# Tuning a minibinder against a Bacillota NUDIX domain protein

The target was a NUDIX domain-containing protein from a Bacillota bacterium.

Target sequence: MVRVGFHPLDAVENERLKYAVIAAQEGQRWLFCRHRRRQTWEMPGGHREPGEDIRDTARRELWEETGACEAEMFPLCVYSVLGADGPGQTEPNYGMLFLARVSRREALPPSEIAEVRALPAPDGALPLPNTYPQIQPLLWERAVRAARRMDEPGA

Starting minibinder: MSRSGVDPAYIRELMRRVFESPDPRKTAEEVVGELQALLRRAQREGDRAMARRIQGLIDLLREAVEQ

Folding the sequences together gives this model.
């Protein structure tokens, strides 16, 4: 059974954060990625590289996977996942969830991403079949709640 | 500048300060304090849109560091 937990931003050291996941908003739409060898979709994200600060991971992965080159980034929480690596897993994997407000995208750099879609999510549910159905819907719900709290009446 | 004189650019700078901080708990606590002062100003001036925005940002920062 996969268990997802949410924690304060300082809950673990940077070196323990394995991934950044970015709920990326562009206007009234959200960006989702499909990797070339998959039929399912996911929020932009990826692994932290050795020596990288997780915030730099988030900015790099957002650009690599969507082409976003101008965005405000907001860390939301640390999250933990236990059980996704099999029944022998005794320690959670940790990541950081971000909200991004994307103002400009350029052409996708060479990557494993086959397609990026910008979609509305009027009911707050993930609009596409998700690659990580036991994890990302929970991350998504939290990101949408944060986005609603941050919304300004039309600027 | 909003109707209440609260500067939206200053609010964006406050939020950026938290994102860029090596100590997000301490920085978020400081920024919440500043946001609370701006909230009181927006409320005194009847600037409901700015007050809602500031309250939402306070809630967000507290959730990020206090859960």
């Amino acid at each position: 059974m996969v268990r997802v937990g949410f924690h304060p931003l300082d809950a673990v050291e940077n070196e323990r954060l394995k991934y950044a996941v970015i709920a990326a908003q562009e206007g009234q739409r959200w960006l989702f990625c499909r990797h070339r060898r998959r039929q399912t979709w996911e929020m932009p994200g990826g692994h932290r590289e050795p020596g990288e600060d997780i915030r730099d991971t988030a900015r790099r992965e957002l650009w690599e996977e969507t082409g976003a080159c101008e965005a405000e980034m907001f860390p939301l929480c640390v999250y933990s996942v236990l059980g996704a690596d099999g029944p022998g897993q005794t320690e959670p994997n940790y990541g950081m969830l971000f909200l991004a407000r994307v103002s400009r995208r350029e052409a996708l750099p060479p990557s494993e991403i086959a397609e990026v879609r910008a979609l509305p999510a009027p009911d707050g549910a993930l609009p596409l079949p998700n690659t990580y159905p036991q994890i990302q819907p929970l991350l998504w719900e939290r990101a949408v709640r944060a986005a609603r709290r941050m919304d300004e009446p039309g600027a | 500048m909003s109707r209440s004189g609260v500067d939206p650019a200053y609010i964006r700078e406050l939020m950026r300060r938290v994102f860029e901080s090596p100590d997000p708990r301490k920085t978020a606590e400081e920024v919440v304090g500043e946001l609370q002062a701006l909230l009181r100003r927006a409320q005194r001036e009847g600037d409901r849109a700015m007050a809602r925005r500031i309250q939402g940002l306070i809630d967000l920062l507290r959730e990020a560091v206090e859960q």

All structures and binding changes described here were computed with a model, not measured.

## Step 1: E to D at position 20

The binder's E20, in helix 1, only grazed the target's R55. With D in its place, the binder was predicted to bind about as well as before, so the starting design stayed. D20 also just brushed R55, which suggests that the length of this acidic side chain mattered little.

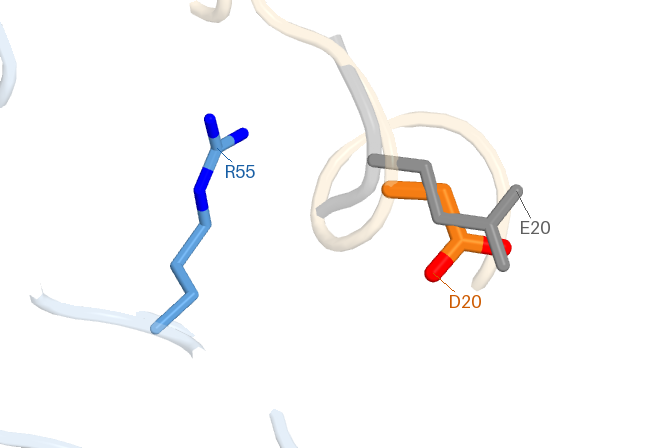
E to D at position 20 beside target R55, with the old side chain in gray, the new one in orange and the target in blue. The close-ups each come from a single predicted structure, whose polar contacts are dashed; the text goes by what most predictions agree on, which may be fewer bonds.

## Step 2: F to A at position 19

F19, in helix 1, lay against target R55, M73, F74, P75 and F98, and its backbone hydrogen-bonded to R55. Modelled in the complex, the alanine variant appeared to be a stronger binder, and it became the best design so far.

A19 kept only the backbone hydrogen bond. The contacts don't explain why shedding that packing helped, though phenylalanine may have been an imperfect fit for a partly polar patch.

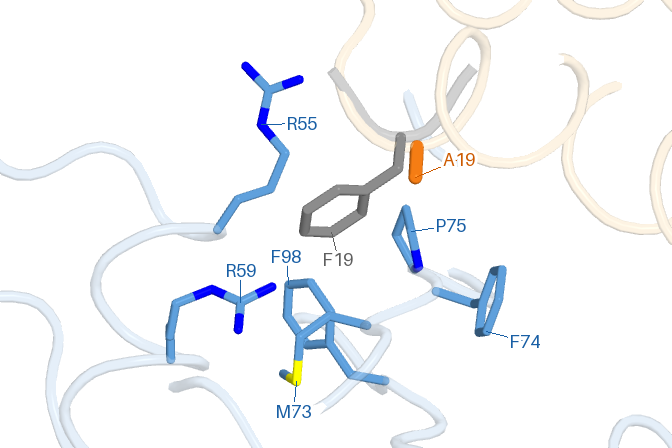
F to A at position 19, with target R55, R59, M73, F74, P75 and F98.

## Step 3: R to H at position 25

R25, in helix 2, formed a salt bridge with target D10. Judged against the best design so far, the predicted effect of histidine was a large reduction in binding, and R25 stayed. The variant could not be placed reliably on the target. Histidine is shorter and mostly neutral, so this version of the binder may have depended on arginine's reach and charge.

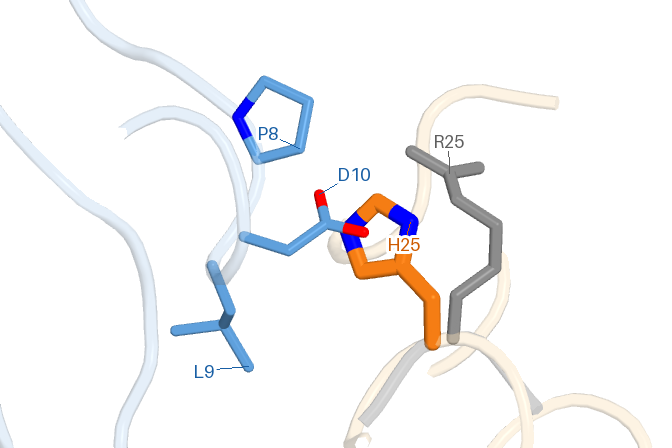
R to H at position 25, laid onto the earlier design's pose, near target P8, L9 and D10.

## Step 4: L to M at position 57

L57, in helix 3, rested against target M150. When the binder took on methionine, its predicted engagement was severely impaired, and the replacement was dropped. No dependable bound structure emerged. Both residues are hydrophobic, so leucine's branched, less flexible shape may have been what suited this spot.

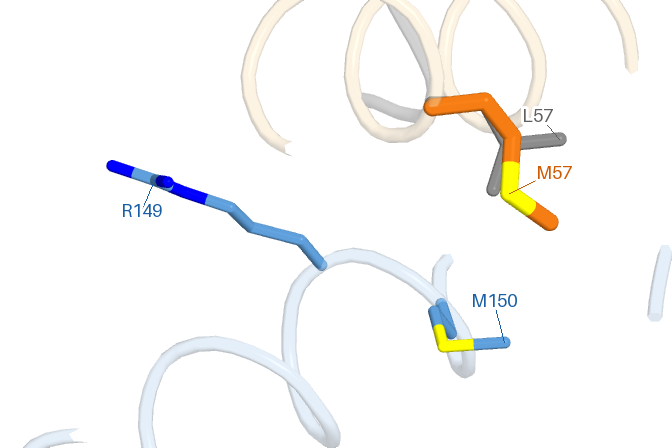
L to M at position 57, next to target R149 and M150.

## Step 5: E to Y at position 63

E63, in helix 3, made salt bridges with target R142, R145 and R149 and also leaned on R142. Tyrosine sharply reduced the predicted affinity and was not kept. The model found no convincing arrangement for the complex, plausibly because a bulky neutral ring could not stand in for a carboxylate among clustered arginines.

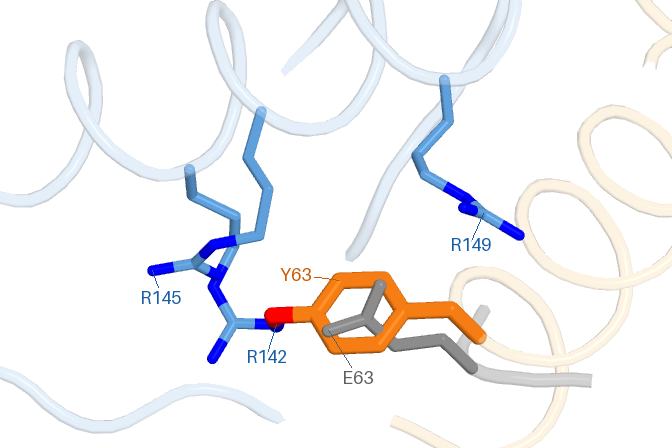
E to Y at position 63, with target R142, R145 and R149.

## Step 6: R to K at position 53

R53, in helix 3, formed a salt bridge with target E152 and touched P153. Given lysine, the binder was predicted to bind worse, so arginine stayed.

K53 hydrogen-bonded to the backbone of target M150 and E152 and lay against E152, P153 and G154. Binder M50 gained packing and a backbone hydrogen bond with G154, and binder R52 took over the salt bridge to E152. Meanwhile, binder E20 lost its backbone hydrogen bond to target R55. The new contacts apparently did not repay the cost of this rearrangement.

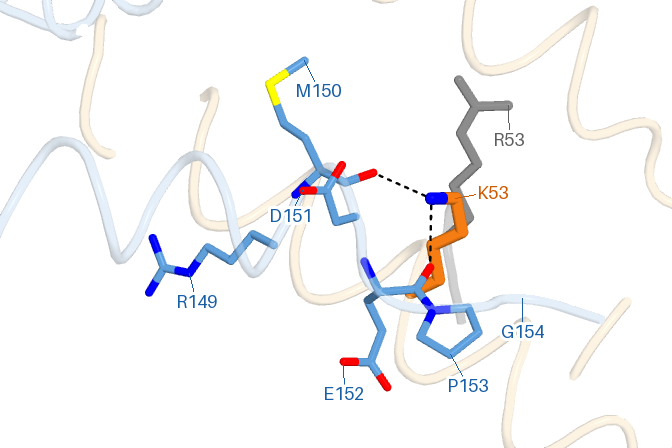
R to K at position 53, alongside the target stretch from R149 to G154.

## Step 7: R to Y at position 25

The binder's R25 was still paired with target D10. In the model, the tyrosine variant looked like a far weaker binder, and it was set aside. Its position on the target was uncertain. As with histidine in step 3, losing the positive charge may have been more than this version of the interface could absorb.

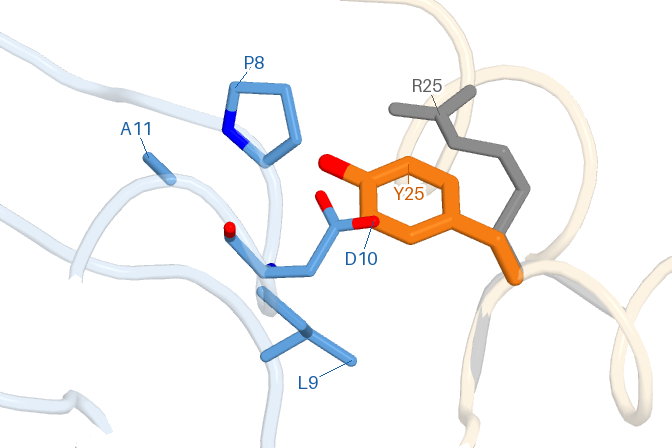
R to Y at position 25, superimposed on the earlier design's pose, with target P8, L9, D10 and A11.

## Step 8: P to E at position 22

P22, in the loop between helices 1 and 2, made only glancing contact with target R55. The computed effect of glutamate was a large loss of binding, so proline remained. There was no trustworthy pose to inspect. An acid near an arginine might seem attractive, but proline restricts the backbone and may have been holding the loop in shape.

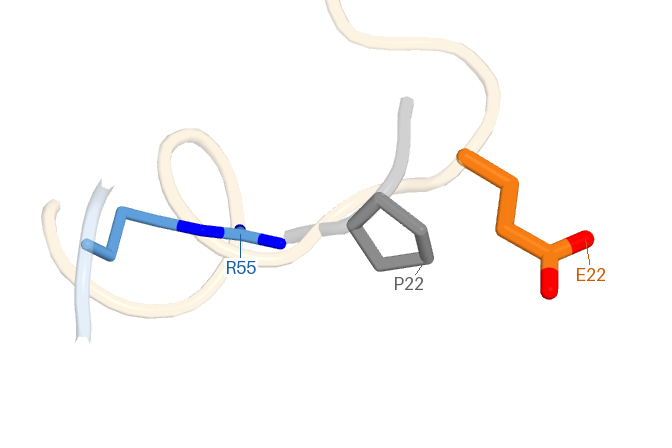
P to E at position 22, near target R55.

## Step 9: E to D at position 66

E66, in the binder's C-terminal tail, had no lasting contact with the target. With aspartate, predicted engagement was roughly preserved, and the best design so far was unchanged. D66 merely skimmed target P8, as might be expected of a position at the fringe of the interface.

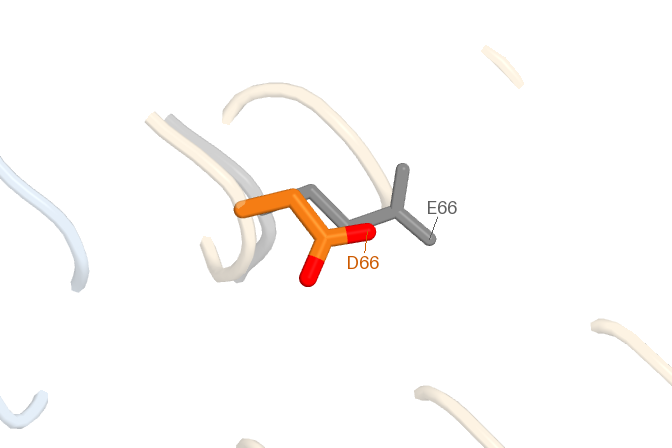
E to D at position 66, with no target residue close enough to be drawn.

## Step 10: P to M at position 24

P24, early in helix 2, sat against target L9. Methionine enhanced the predicted affinity and was carried forward along with A19.

M24 kept the L9 contact and also reached target P75, although binder E20 lost its backbone hydrogen bond to target R55. The longer, flexible side chain probably helped by covering nonpolar surface beyond proline's reach.

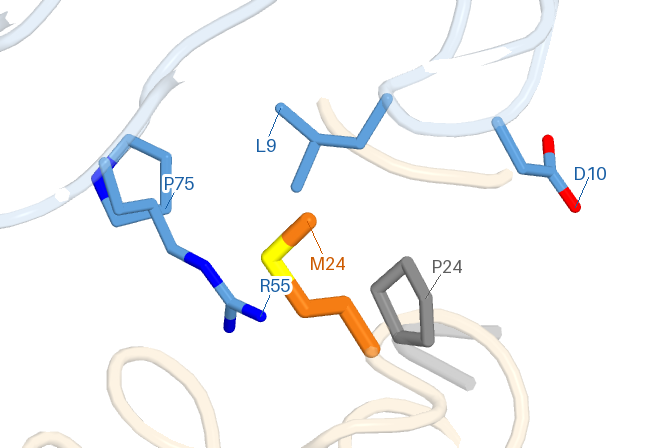
P to M at position 24, with target L9, D10, R55 and P75.

## Step 11: S to E at position 21

S21, in the loop after helix 1, hydrogen-bonded through its backbone to target R55. With glutamate there, the binder was expected to bind worse, and serine was retained.

E21 made the same bond but added no salt bridge. Binder M24 gained contact with target M96, while binder Q67 came away from target P8. These changes don't clearly explain the loss; a small residue may simply have suited the loop better.

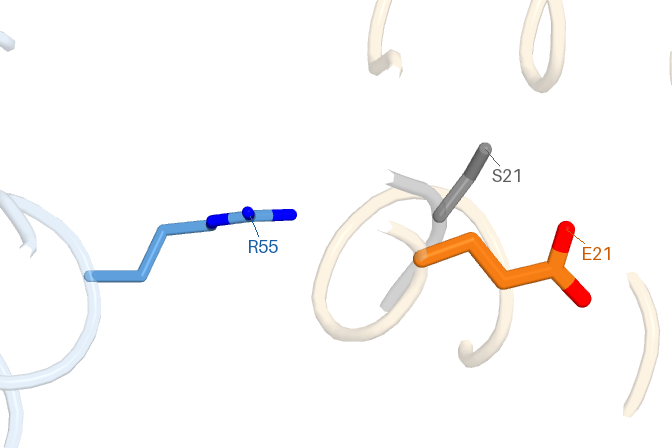
S to E at position 21, beside target R55.

## Step 12: R to H at position 25

R25, now next to M24, both lay against target D10 and formed a salt bridge with it. Modelled in this setting, the histidine variant appeared to bind more strongly, and it became the best design so far.

H25 touched D10 without a salt bridge. Binder M24 traded target L9 for M96, binder L61 met target F74, and binder E63 gained a backbone hydrogen bond to target R142. Only methionine at position 24 distinguished this variant from that of step 3. Its extra packing may have made the salt bridge dispensable, letting the interface settle differently.

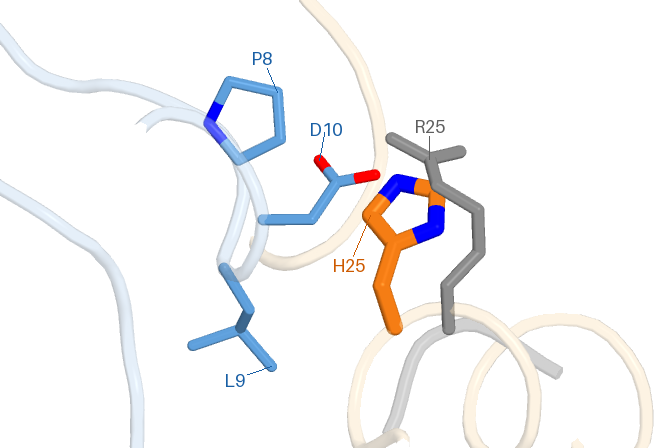
R to H at position 25, with target P8, L9 and D10.

## Step 13: L to V at position 60

L60, in helix 3, nestled among target F74, A146, R149 and M150. Relative to the best design so far, valine brought a steep drop in predicted binding and was discarded. The model could not settle on a bound pose. Valine is shorter and less favorable in helices, so it probably left this largely nonpolar patch underfilled.

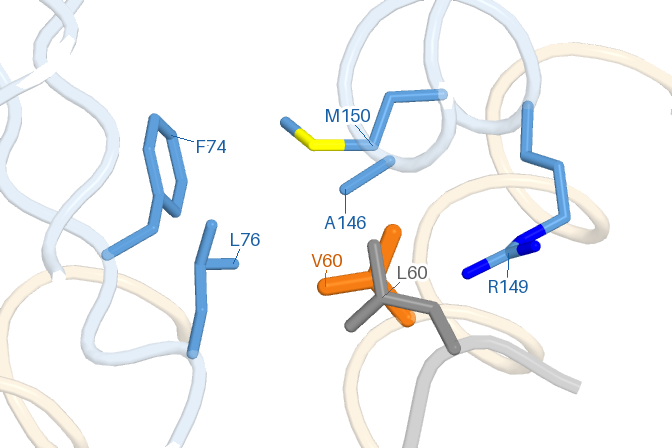
L to V at position 60, with target F74, L76, A146, R149 and M150.

## Step 14: E to Y at position 63

The binder's E63 now had a backbone hydrogen bond to target R142 on top of its salt bridges with R142, R145 and R149. With tyrosine, modelled engagement was badly impaired, and glutamate stayed. Again no reliable complex emerged. The same result in two backgrounds strengthened the case that these arginines needed an acidic partner.

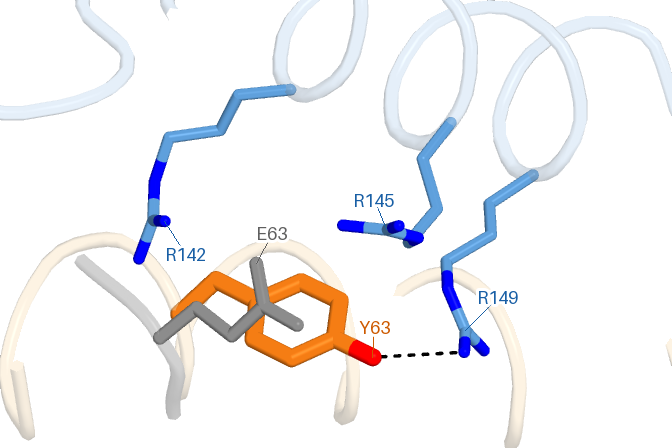
E to Y at position 63, facing target R142, R145 and R149.

## Step 15: A to I at position 64

A64, near the end of helix 3, touched target L9, and their backbones were hydrogen-bonded. Isoleucine greatly reduced the computed affinity and was not adopted. The binder's placement became uncertain. A bond between backbones requires a close approach, which a bulky, branched side chain could have blocked.

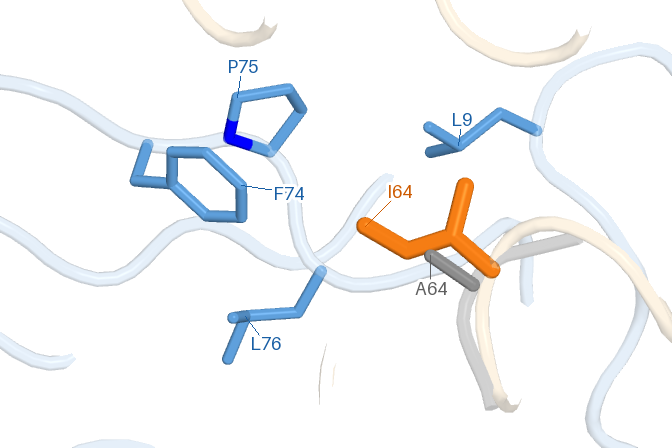
A to I at position 64, laid onto the earlier design's pose, with target L9, F74, P75 and L76.

## Step 16: M to N at position 15

M15, in helix 1, rested on target F74. Given asparagine, the binder was predicted to bind far worse, so methionine stayed.

N15 still touched F74 and added a hydrogen bond to the backbone of target M73. Binder A19, L60 and E63 gained packing with target P75, L76 and R142, respectively. However, binder V18 and L60 both lost F74, and L60 also lost target A146. A polar amide likely disturbed the hydrophobic cluster around F74 by more than the hydrogen bond was worth.

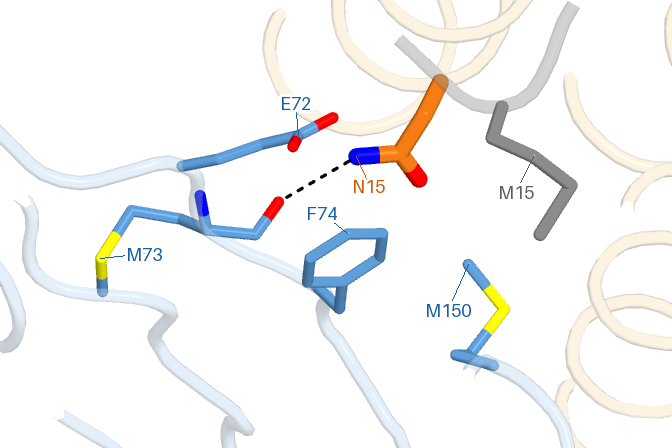
M to N at position 15, with target E72, M73, F74 and M150.

## Step 17: A to Y at position 19

The binder's A19 touched target F74 and hydrogen-bonded through its backbone to R55. The modelled tyrosine variant came out as a stronger binder and became the best design so far.

Y19 kept that bond, lay against target R55, M73, P75 and F98, and added hydrogen bonds to R59 and the backbone of R55. Binder V18 moved from target F74 to P75, binder H25 reached target L9, and binder L60 and L61 lost F74. Since phenylalanine had packed similarly yet trailed alanine, the hydroxyl's hydrogen bonding probably made the ring worthwhile. The two aromatics were never compared in the same background, though.

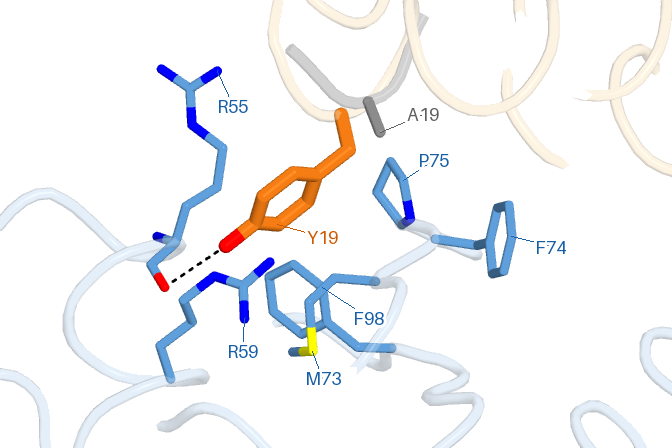
A to Y at position 19, among target R55, R59, M73, F74, P75 and F98.

## Step 18: A to R at position 64

The binder's A64 still held target L9 through packing and a bond between backbones. The predicted effect of arginine was a reduction in binding, and alanine was kept.

The pose shifted, with R64 hydrogen-bonding to target H7 and touching target P8. The binder's own P8 met target E152, and binder R12 lay on target F74, close to the like-charged target R101. Binder L60 lost target A146 and M150, and binder E63 lost its salt bridge to target R145. Like isoleucine, arginine seemed too large for alanine's place.

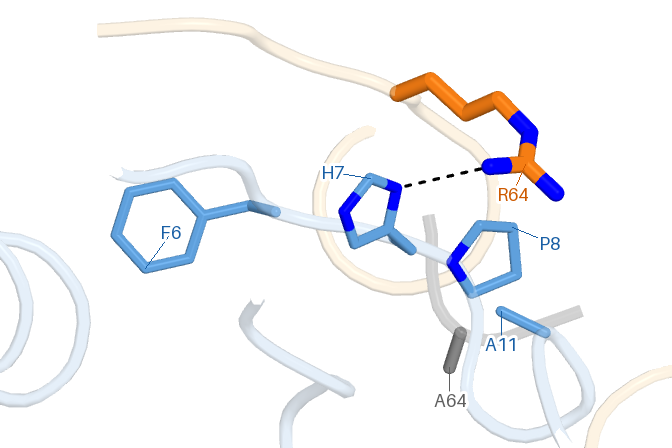
A to R at position 64, with the old binder laid onto the new pose, near target F6, H7, P8 and A11.

## Step 19: M to Y at position 24

The binder's M24 was tucked against target R55, P75 and M96. Tyrosine cut the predicted affinity severely, so methionine remained. The model gave no credible bound arrangement. A rigid ring with a polar tip may have been unable to fit where methionine could bend into place.

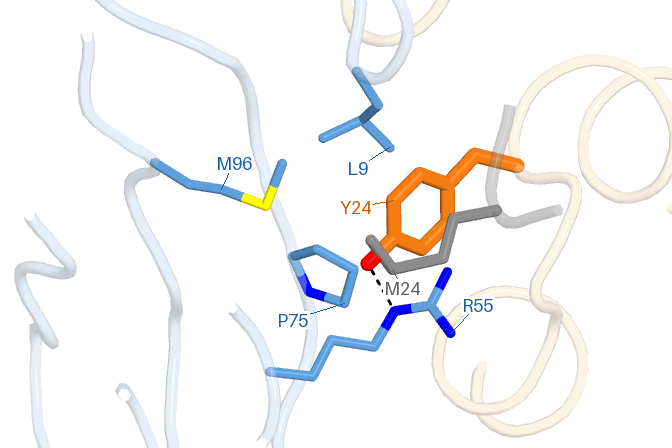
M to Y at position 24, with target L9, R55, P75 and M96.

## The best design and what this target wants

The best design overall came from step 17 and was predicted to bind far better than the start, with a confidently modelled interface. Its net replacements were F to Y at position 19, P to M at position 24 and R to H at position 25.

Final sequence: MSRSGVDPAYIRELMRRVYESPDMHKTAEEVVGELQALLRRAQREGDRAMARRIQGLIDLLREAVEQ

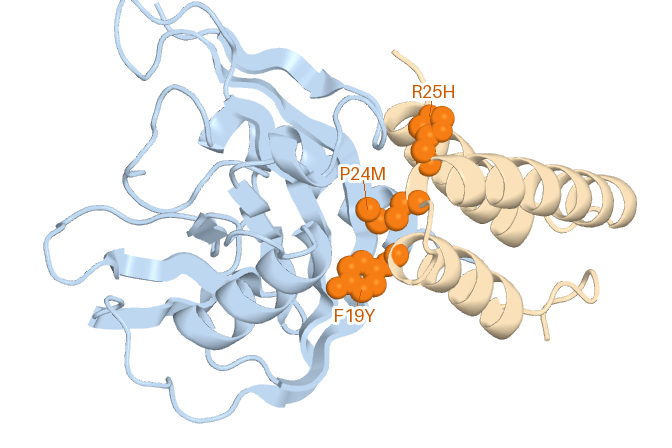
The whole final complex, with the target in pale blue, the binder in pale orange and the side chains that differ from the start as orange spheres.

In helix 1, the predictions favored tyrosine at position 19, where it combined packing against target M73, P75 and F98 with hydrogen bonds to R55 and R59. They also favored hydrophobic methionine over polar asparagine at position 15, against target F74. Binder V18 on target P75 and a salt bridge from binder R16 to target E72 completed this face, though neither was varied.

In helix 2, they favored flexible methionine at position 24 over proline or tyrosine. Histidine at position 25 helped only once that methionine was present, so a rejected replacement can be worth retrying after its neighbor changes.

In helix 3, they favored glutamate at position 63 facing target R142, R145 and R149, leucines at 57 and 60 against target M150, arginine over lysine at 53, and a small alanine at 64 beside target L9.

Swapping one acid for the other at binder position 20 or 66 made little predicted difference. The changes to avoid were putting glutamate at loop position 21 or 22, reshaping either of those leucines, trading the charge at 63 for a ring, and adding bulk at 64.